# Reading the interface between a minibinder and RsfS

A phenylalanine on a helix near the C-terminus of the target stood out at this site, with side chains from the binder's second and third helices gathered around it. The target was the ribosomal silencing factor RsfS from Gammaproteobacteria, and the binder was an 81-residue helical miniprotein.

Target sequence: MTTDQLLQIVLLALDDGKGKDIKVIDVRKKTGIADFMVIASGTSERHVRSLADHVIEEAKNNEVQPLGVEGQGGGEWVLVDLGDVIVHVMKPQTREFYQLEKFWQADYSPLYAVAGAAR

Starting binder: PSYEEYFERARRRMERLARRMDAPVRLNAAMFFEMAEKASPEERRELAELYLEFLRRLYEKTGDEELERVIELVERLKAAA

Co-folded model of the target and the binder:
Amino acid sequence: MTTDQLLQIVLLALDDGKGKDIKVIDVRKKTGIADFMVIASGTSERHVRSLADHVIEEAKNNEVQPLGVEGQGGGEWVLVDLGDVIVHVMKPQTREFYQLEKFWQADYSPLYAVAGAAR
Amino acid sequence: PSYEEYFERARRRMERLARRMDAPVRLNAAMFFEMAEKASPEERRELAELYLEFLRRLYEKTGDEELERVIELVERLKAAA
Repeated sequence: MTTDQLLQIVLLALDDGKGKDIKVIDVRKKTGIADFMVIASGTSERHVRSLADHVIEEAKNNEVQPLGVEGQGGGEWVLVDLGDVIVHVMKPQTREFYQLEKFWQADYSPLYAVAGAAR
Repeated sequence: PSYEEYFERARRRMERLARRMDAPVRLNAAMFFEMAEKASPEERRELAELYLEFLRRLYEKTGDEELERVIELVERLKAAA
């Protein structure tokens, strides 16, 4: 199974479960831990757990065993480690609290954030 | 003390601390230290500041005294970048 196939399995599982604000972040040039980070929001703790469970189920149905699962008991944040793809499912408030998207997508242009924009 | 010296101190402390924290915290720490090790001097300052934003929020949530020490080391890491 390729990383792209695994990513598609994850995205379909999240979409089927009505995940909100699904974002894919390519981290291959930033870390060796994974190829993609996928972030999605659930509207409640139960929805967050349900989304994560569906991702896990679909991965297993495609012969990918999770390397780790964290946070299933709480429902604020569930992490599913699938090796090449790491999935984060969070309530919107928790997602705003951690702002991991900002960190993982960081642009290293500290002086001119809008340099070269319309002139 | 050098950037590399603060890097190793911060990494070791955070790795120990992260063992008792949620997996998202452990993952974020691993990503930061991997990226900071390979970063250019300009990237080092920006990465450290972004990571400090996360660490300060985590400290507000947990009150963990060891995290306060990690924050200080990363602040010094940023200054040494």

All structures and outcomes were computed rather than measured, with each mutation judged by how a structure prediction scored the interface.

At the start, that phenylalanine, target Phe103, was surrounded by binder Asn28, Phe32, Met35, Leu50 and Tyr51. Each candidate was built on the running best and compared with it.

## Helix 3 and the target's aromatic stretch

The first candidate, E43W+K61F, was inferior by the score. Binder Trp43 kept the contact with target Tyr108 and added Leu111, while binder Phe61 stayed against target Phe97 but lacked the lysine's hydrogen bond to Tyr98. The added aromatic surface may not have repaid that polar loss, though neither mutation was tested alone.

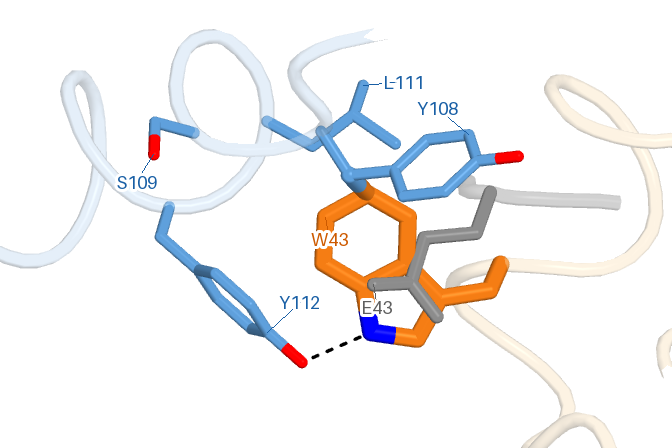
E43W beside target Tyr108 and Leu111, with the old side chain gray, the new one orange and target residues blue. Throughout, dashed lines are the polar contacts of just the one model drawn; only those that persist from model to model count as bonds in the text.

E46R+K61R had a positive predicted effect and became the running best. Binder Arg46 only grazed target Tyr108, much as the glutamate had, and binder Arg61 kept target Phe97 without the hydrogen bond to Tyr98. That bond was evidently dispensable. The contacts did not explain the gain, although removing a negative charge near target Asp107 may have helped.

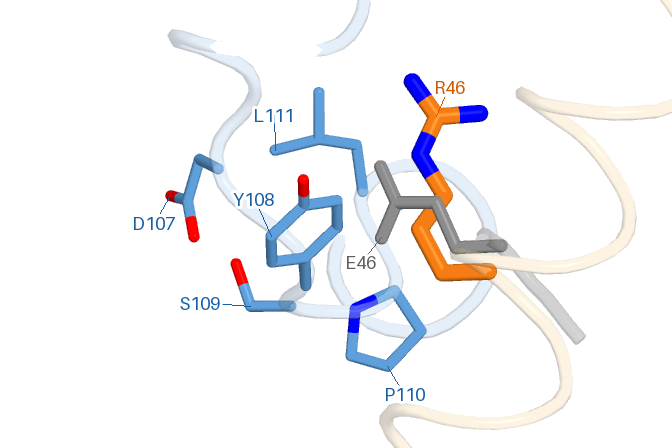
E46R beside target Asp107, Tyr108 and Ser109.

A30G+R46I+L47V was strongly disfavored by the calculation. The original residues had only brushed target Ile33, Tyr108 and Phe103, respectively, and the mutant could not be placed reliably. Glycine and beta-branched residues are relatively poor helix formers, so the damage may have been to the binder's own structure.

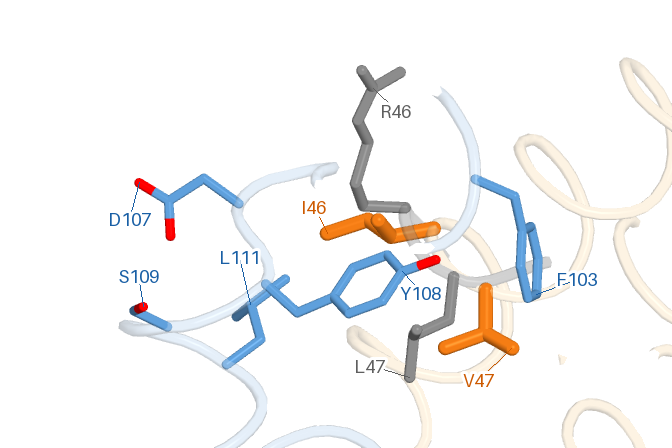
R46I and L47V near target Phe103 and Tyr108.

For A23L+Y51F+R57K, the predicted effect was negative. Binder Leu23 reached target Leu79 as well as Glu70, but binder Phe51 scarcely met target Phe103, where the tyrosine had packed. Binder Lys57 retained the hydrogen bond to the target's Phe97 backbone and lost the one to Gln99. Binder Asp22 also let go of target Trp77 and Tyr98, leaving several possible causes.

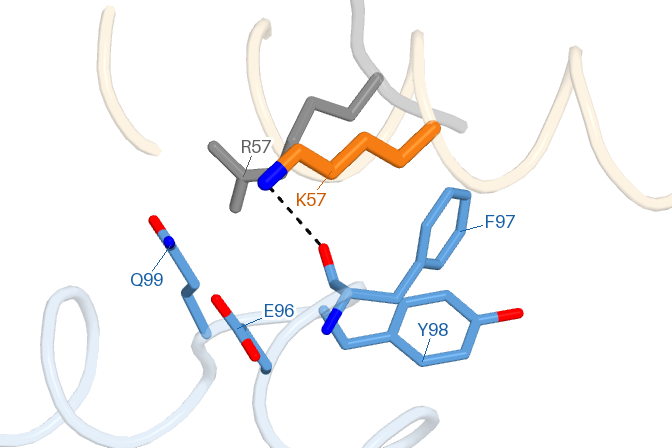
R57K beside target Phe97, Tyr98 and Gln99.

## Helix 2, the target's sheet and the Thr31 loop

N28P+L47M+A80S was superior by the score, and all three mutations were carried forward. Binder Asn28 had touched target Leu100 and Phe103 and hydrogen-bonded to Trp104; the proline lay against target Leu79 instead. Nearby, binder Pro24 gained target Glu70 and Leu79, and binder Val25 gained target Trp77, while binder Asp22 and Ala23 lost contacts. Binder Met47 reached target Tyr108, and binder Ser80 had no steady partner. Proline near the start of helix 2 may have reseated this segment on the sheet, but its contribution was not isolated.

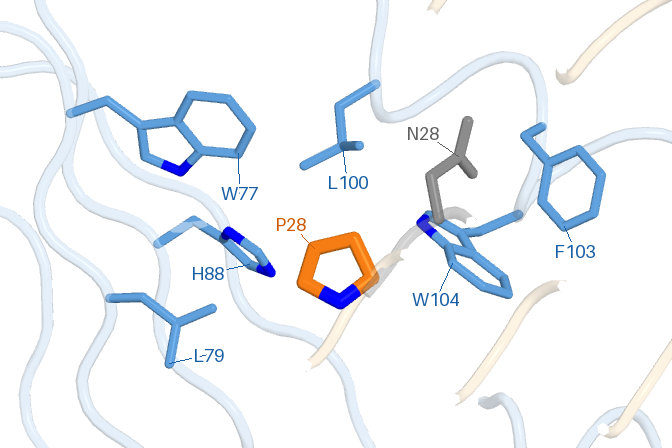
N28P among target Trp77, Leu79, Leu100 and Trp104.

The calculation disfavored M31V+M35I. Binder Met31 had reached target Ile33, Met37 and Trp104, whereas valine met only Thr31 and Ile33 in the target's loop. Binder Ile35 kept most of the methionine's partners but also lost target Trp104. Shorter, branched side chains apparently lacked the reach for this hydrophobic patch.

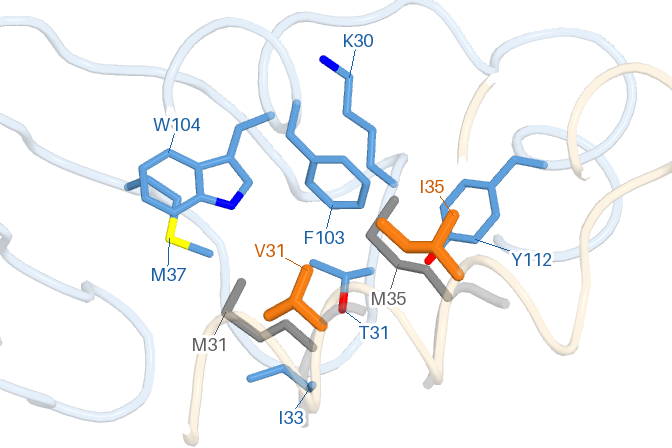
M31V and M35I near target Ile33, Met37, Phe103 and Trp104.

E34V alone was far inferior by the score. Binder Glu34 had hydrogen-bonded to target Thr31 and the backbone of Gly32, and valine preserved only the packing against target Ile33. This loop seemed to need a hydrogen-bond acceptor, which a hydrocarbon side chain could not supply.

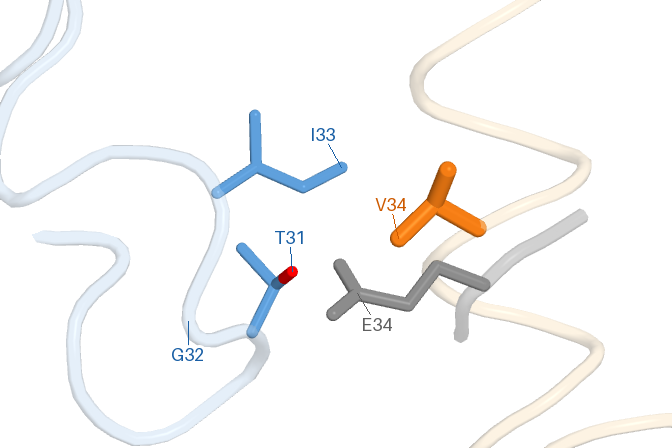
E34V against target Thr31, Gly32 and Ile33.

M31K+F54Y had a large negative predicted effect, and no trustworthy binding geometry emerged. Binder Met31 had occupied the patch around target Trp104, and binder Phe54 had nestled among target Trp77, Tyr98 and Leu100. Burying either a charge or a hydroxyl in such surroundings could have been costly.

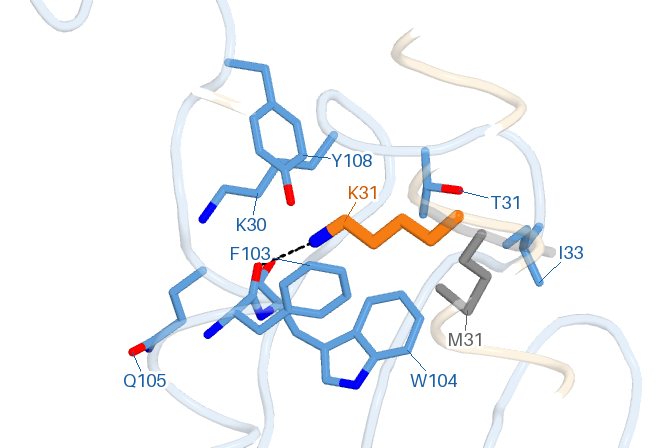
M31K near target Ile33, Phe103 and Trp104.

## Helices 1 and 4, behind the interface

R9E was favored by the calculation and joined the running best. Neither side chain at this position in binder helix 1 touched the target steadily, so the contacts offered no explanation. An altered charge balance within the binder was one possibility.

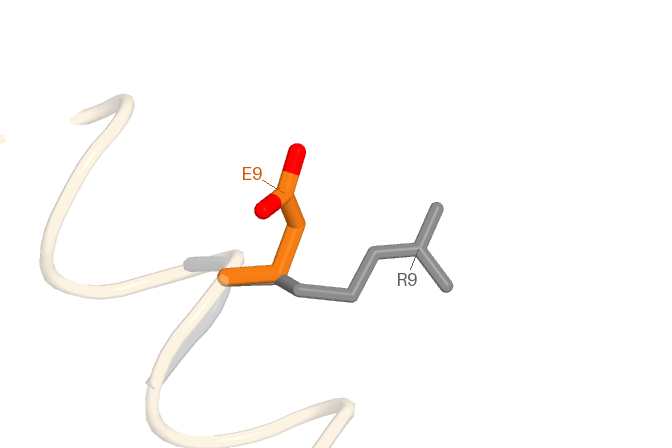
R9E on the binder, with no target residue close enough to draw.

R76E, the same charge reversal in binder helix 4, was about level by the score and was not kept. This position also lacked a steady target partner. Elsewhere, binder Met35 lost contact with target Tyr108 at no evident cost.

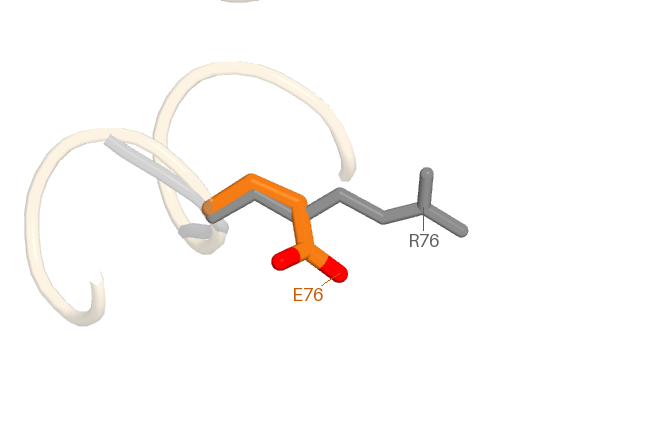
R76E on the binder, with no target residue within drawing range.

## Around target Trp77, Phe97 and Tyr98

The predicted effect of R46P+R57M was negative. Binder Met57 lay against target Phe97 and Tyr98 just as the arginine had, but binder Pro46 only skimmed target Tyr108, on which the old side chain had by then settled. Proline also lacks a backbone amide hydrogen and may have disturbed helix 3.

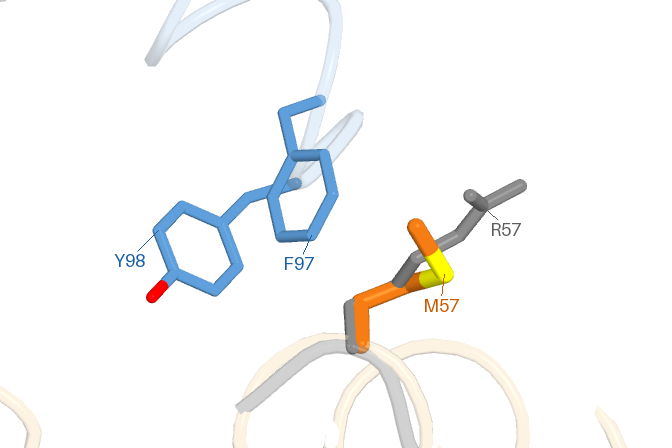
R57M beside target Phe97 and Tyr98.

P24D+L58M was heavily disfavored by the calculation, which left the binder's placement uncertain. Binder Pro24, in the loop before helix 2, had fitted against target Glu70, Trp77 and Leu79, while binder Leu58 had touched target Tyr98. Aspartate plausibly loosened the loop and put like charges together, although the methionine could have contributed.

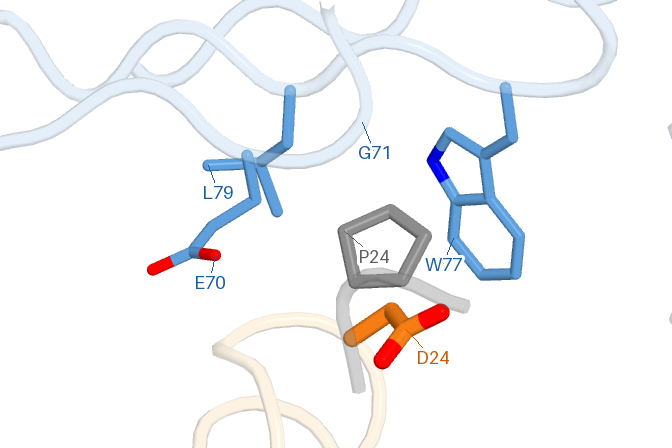
P24D near target Glu70, Trp77 and Leu79.

By the score, P28I was far inferior. In the running best, binder Pro28 rested on target Trp104; isoleucine met target Leu100 instead. Farther along the helix, binder Glu34 lost its packing against target Ile33, and binder Met35 lost target Phe103. This suggested that the compact proline ring helped position the whole helix.

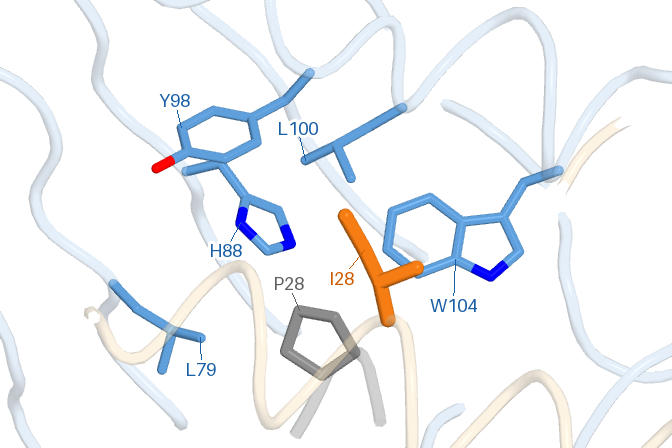
P28I among target Leu79, Leu100 and Trp104.

V25Y produced a strongly negative predicted effect. Binder Val25 had sat against target Trp77, yet the larger tyrosine made only glancing contact with that ring and target Glu70. Binder Ala23 also lost target Trp77, and the salt bridge from binder Arg61 to target Glu76 disappeared. The ring probably fitted poorly at the start of helix 2.

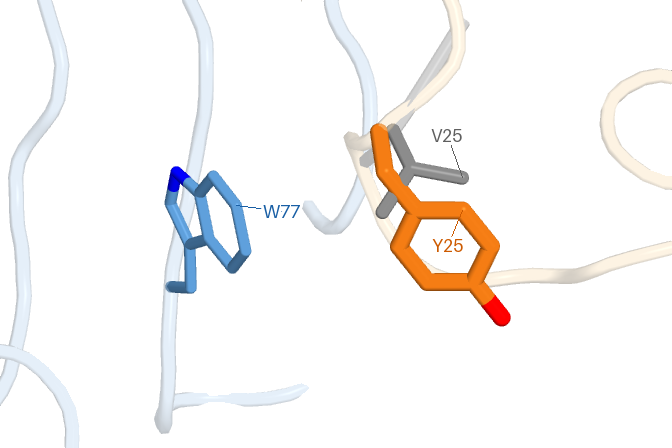
V25Y beside target Trp77.

R26Y+M35E+R57G was sharply disfavored by the calculation and gave no dependable pose. The mutations removed binder Arg26's salt bridge to target Glu70, put a charge where binder Met35 had met target Lys30, Phe103 and Tyr108, and deleted the side chain covering target Phe97 and Tyr98. Any of these could have mattered.

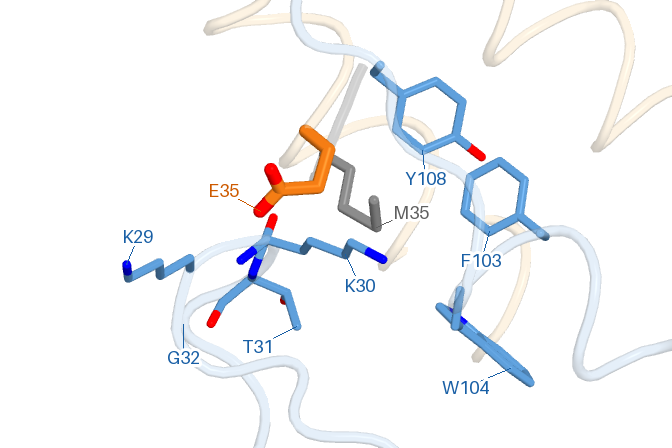
M35E laid onto the earlier design's pose, near target Lys30, Phe103 and Tyr108.

R26Y+M47L+R57E came out far inferior by the score. Binder Tyr26 still touched target Glu70 but could not form a salt bridge. Binder Leu47 kept target Tyr108 without Phe103, and binder Glu57 kept target Phe97 without Tyr98. Binder Ala23 and Val25 also left target Trp77. Both candidates containing R26Y fared badly, but both also replaced binder Arg57, so the cause remained unresolved.

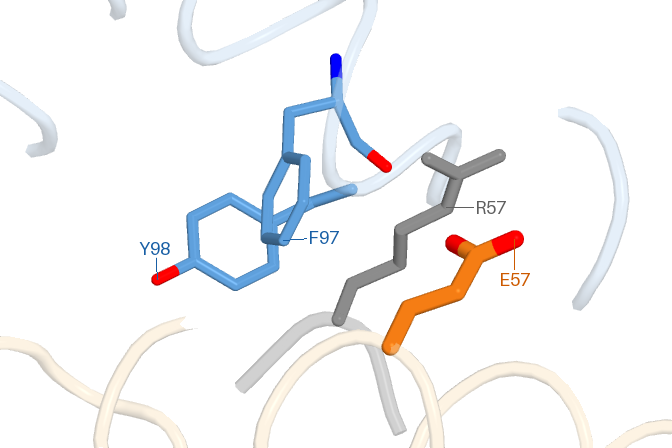
R57E beside target Phe97 and Tyr98.

## Helix 1 and the target's Tyr108 loop

Y6R had a positive predicted effect and was kept. Neither residue at this helix 1 position contacted the target steadily. However, binder Pro28 gained target Leu100, and binder Arg46 gained hydrogen bonds to the backbone of target Tyr108 and Ser109, which suggested an indirect benefit.

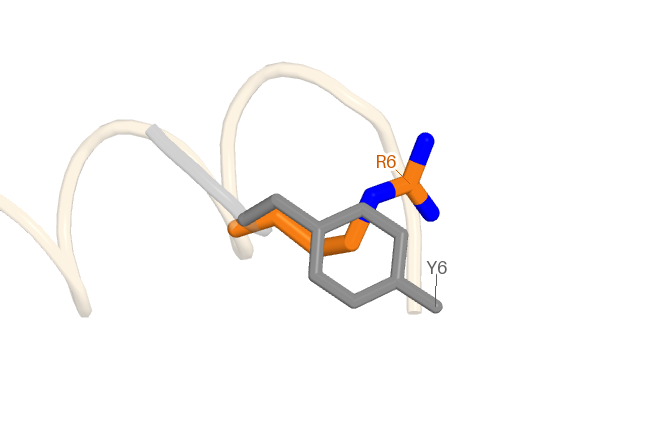
Y6R on the binder, with no target residue near enough to show.

That candidate was the overall best. It carried Y6R+R9E+N28P+E46R+L47M+K61R+A80S, was far superior to the start by the score, and had a confidently predicted interface.

Final binder: PSYEERFEEARRRMERLARRMDAPVRLPAAMFFEMAEKASPEERRRMAELYLEFLRRLYERTGDEELERVIELVERLKASA

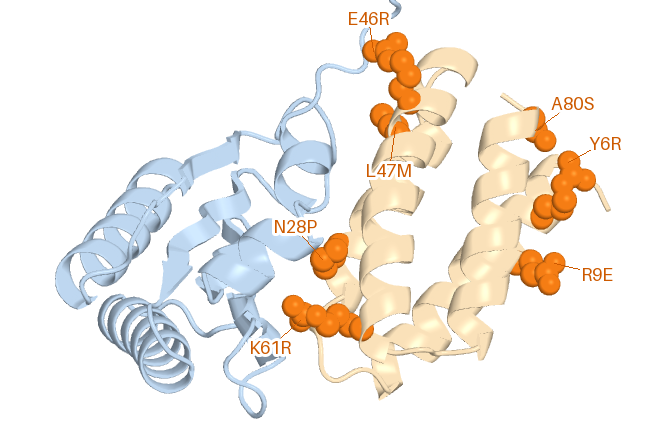
The whole final complex, with the target pale blue, the binder pale orange and side chains that differ from the start as orange spheres.

## What this surface asked of a binder

Against the target's sheet and nearby Leu100, the predictions favored compact nonpolar residues: binder Pro24, Val25 and Pro28, all touching target Trp77. At the target's Thr31 loop, they favored the hydrogen-bonding carboxylate of binder Glu34. Single mutations gave the clearest support for binder positions 25, 28 and 34.

Evidence from combined mutations pointed to long, flexible methionines at binder positions 31, 35 and 47, around target Phe103, Trp104 and Tyr108, and to binder Phe54 between target Trp77 and Tyr98. Binder arginines suited the edges, with Arg26 and Arg61 pairing with target glutamates, Arg46 bonding to the target's backbone, and Arg57 covering its aromatic rings.

The predictions argued against extra bulk at the start of helix 2 and against a nonpolar replacement for binder Glu34. Less conclusively, they also discouraged shortened methionines, charges in the hydrophobic patches, and glycine or proline in the helices, apart from binder Pro28.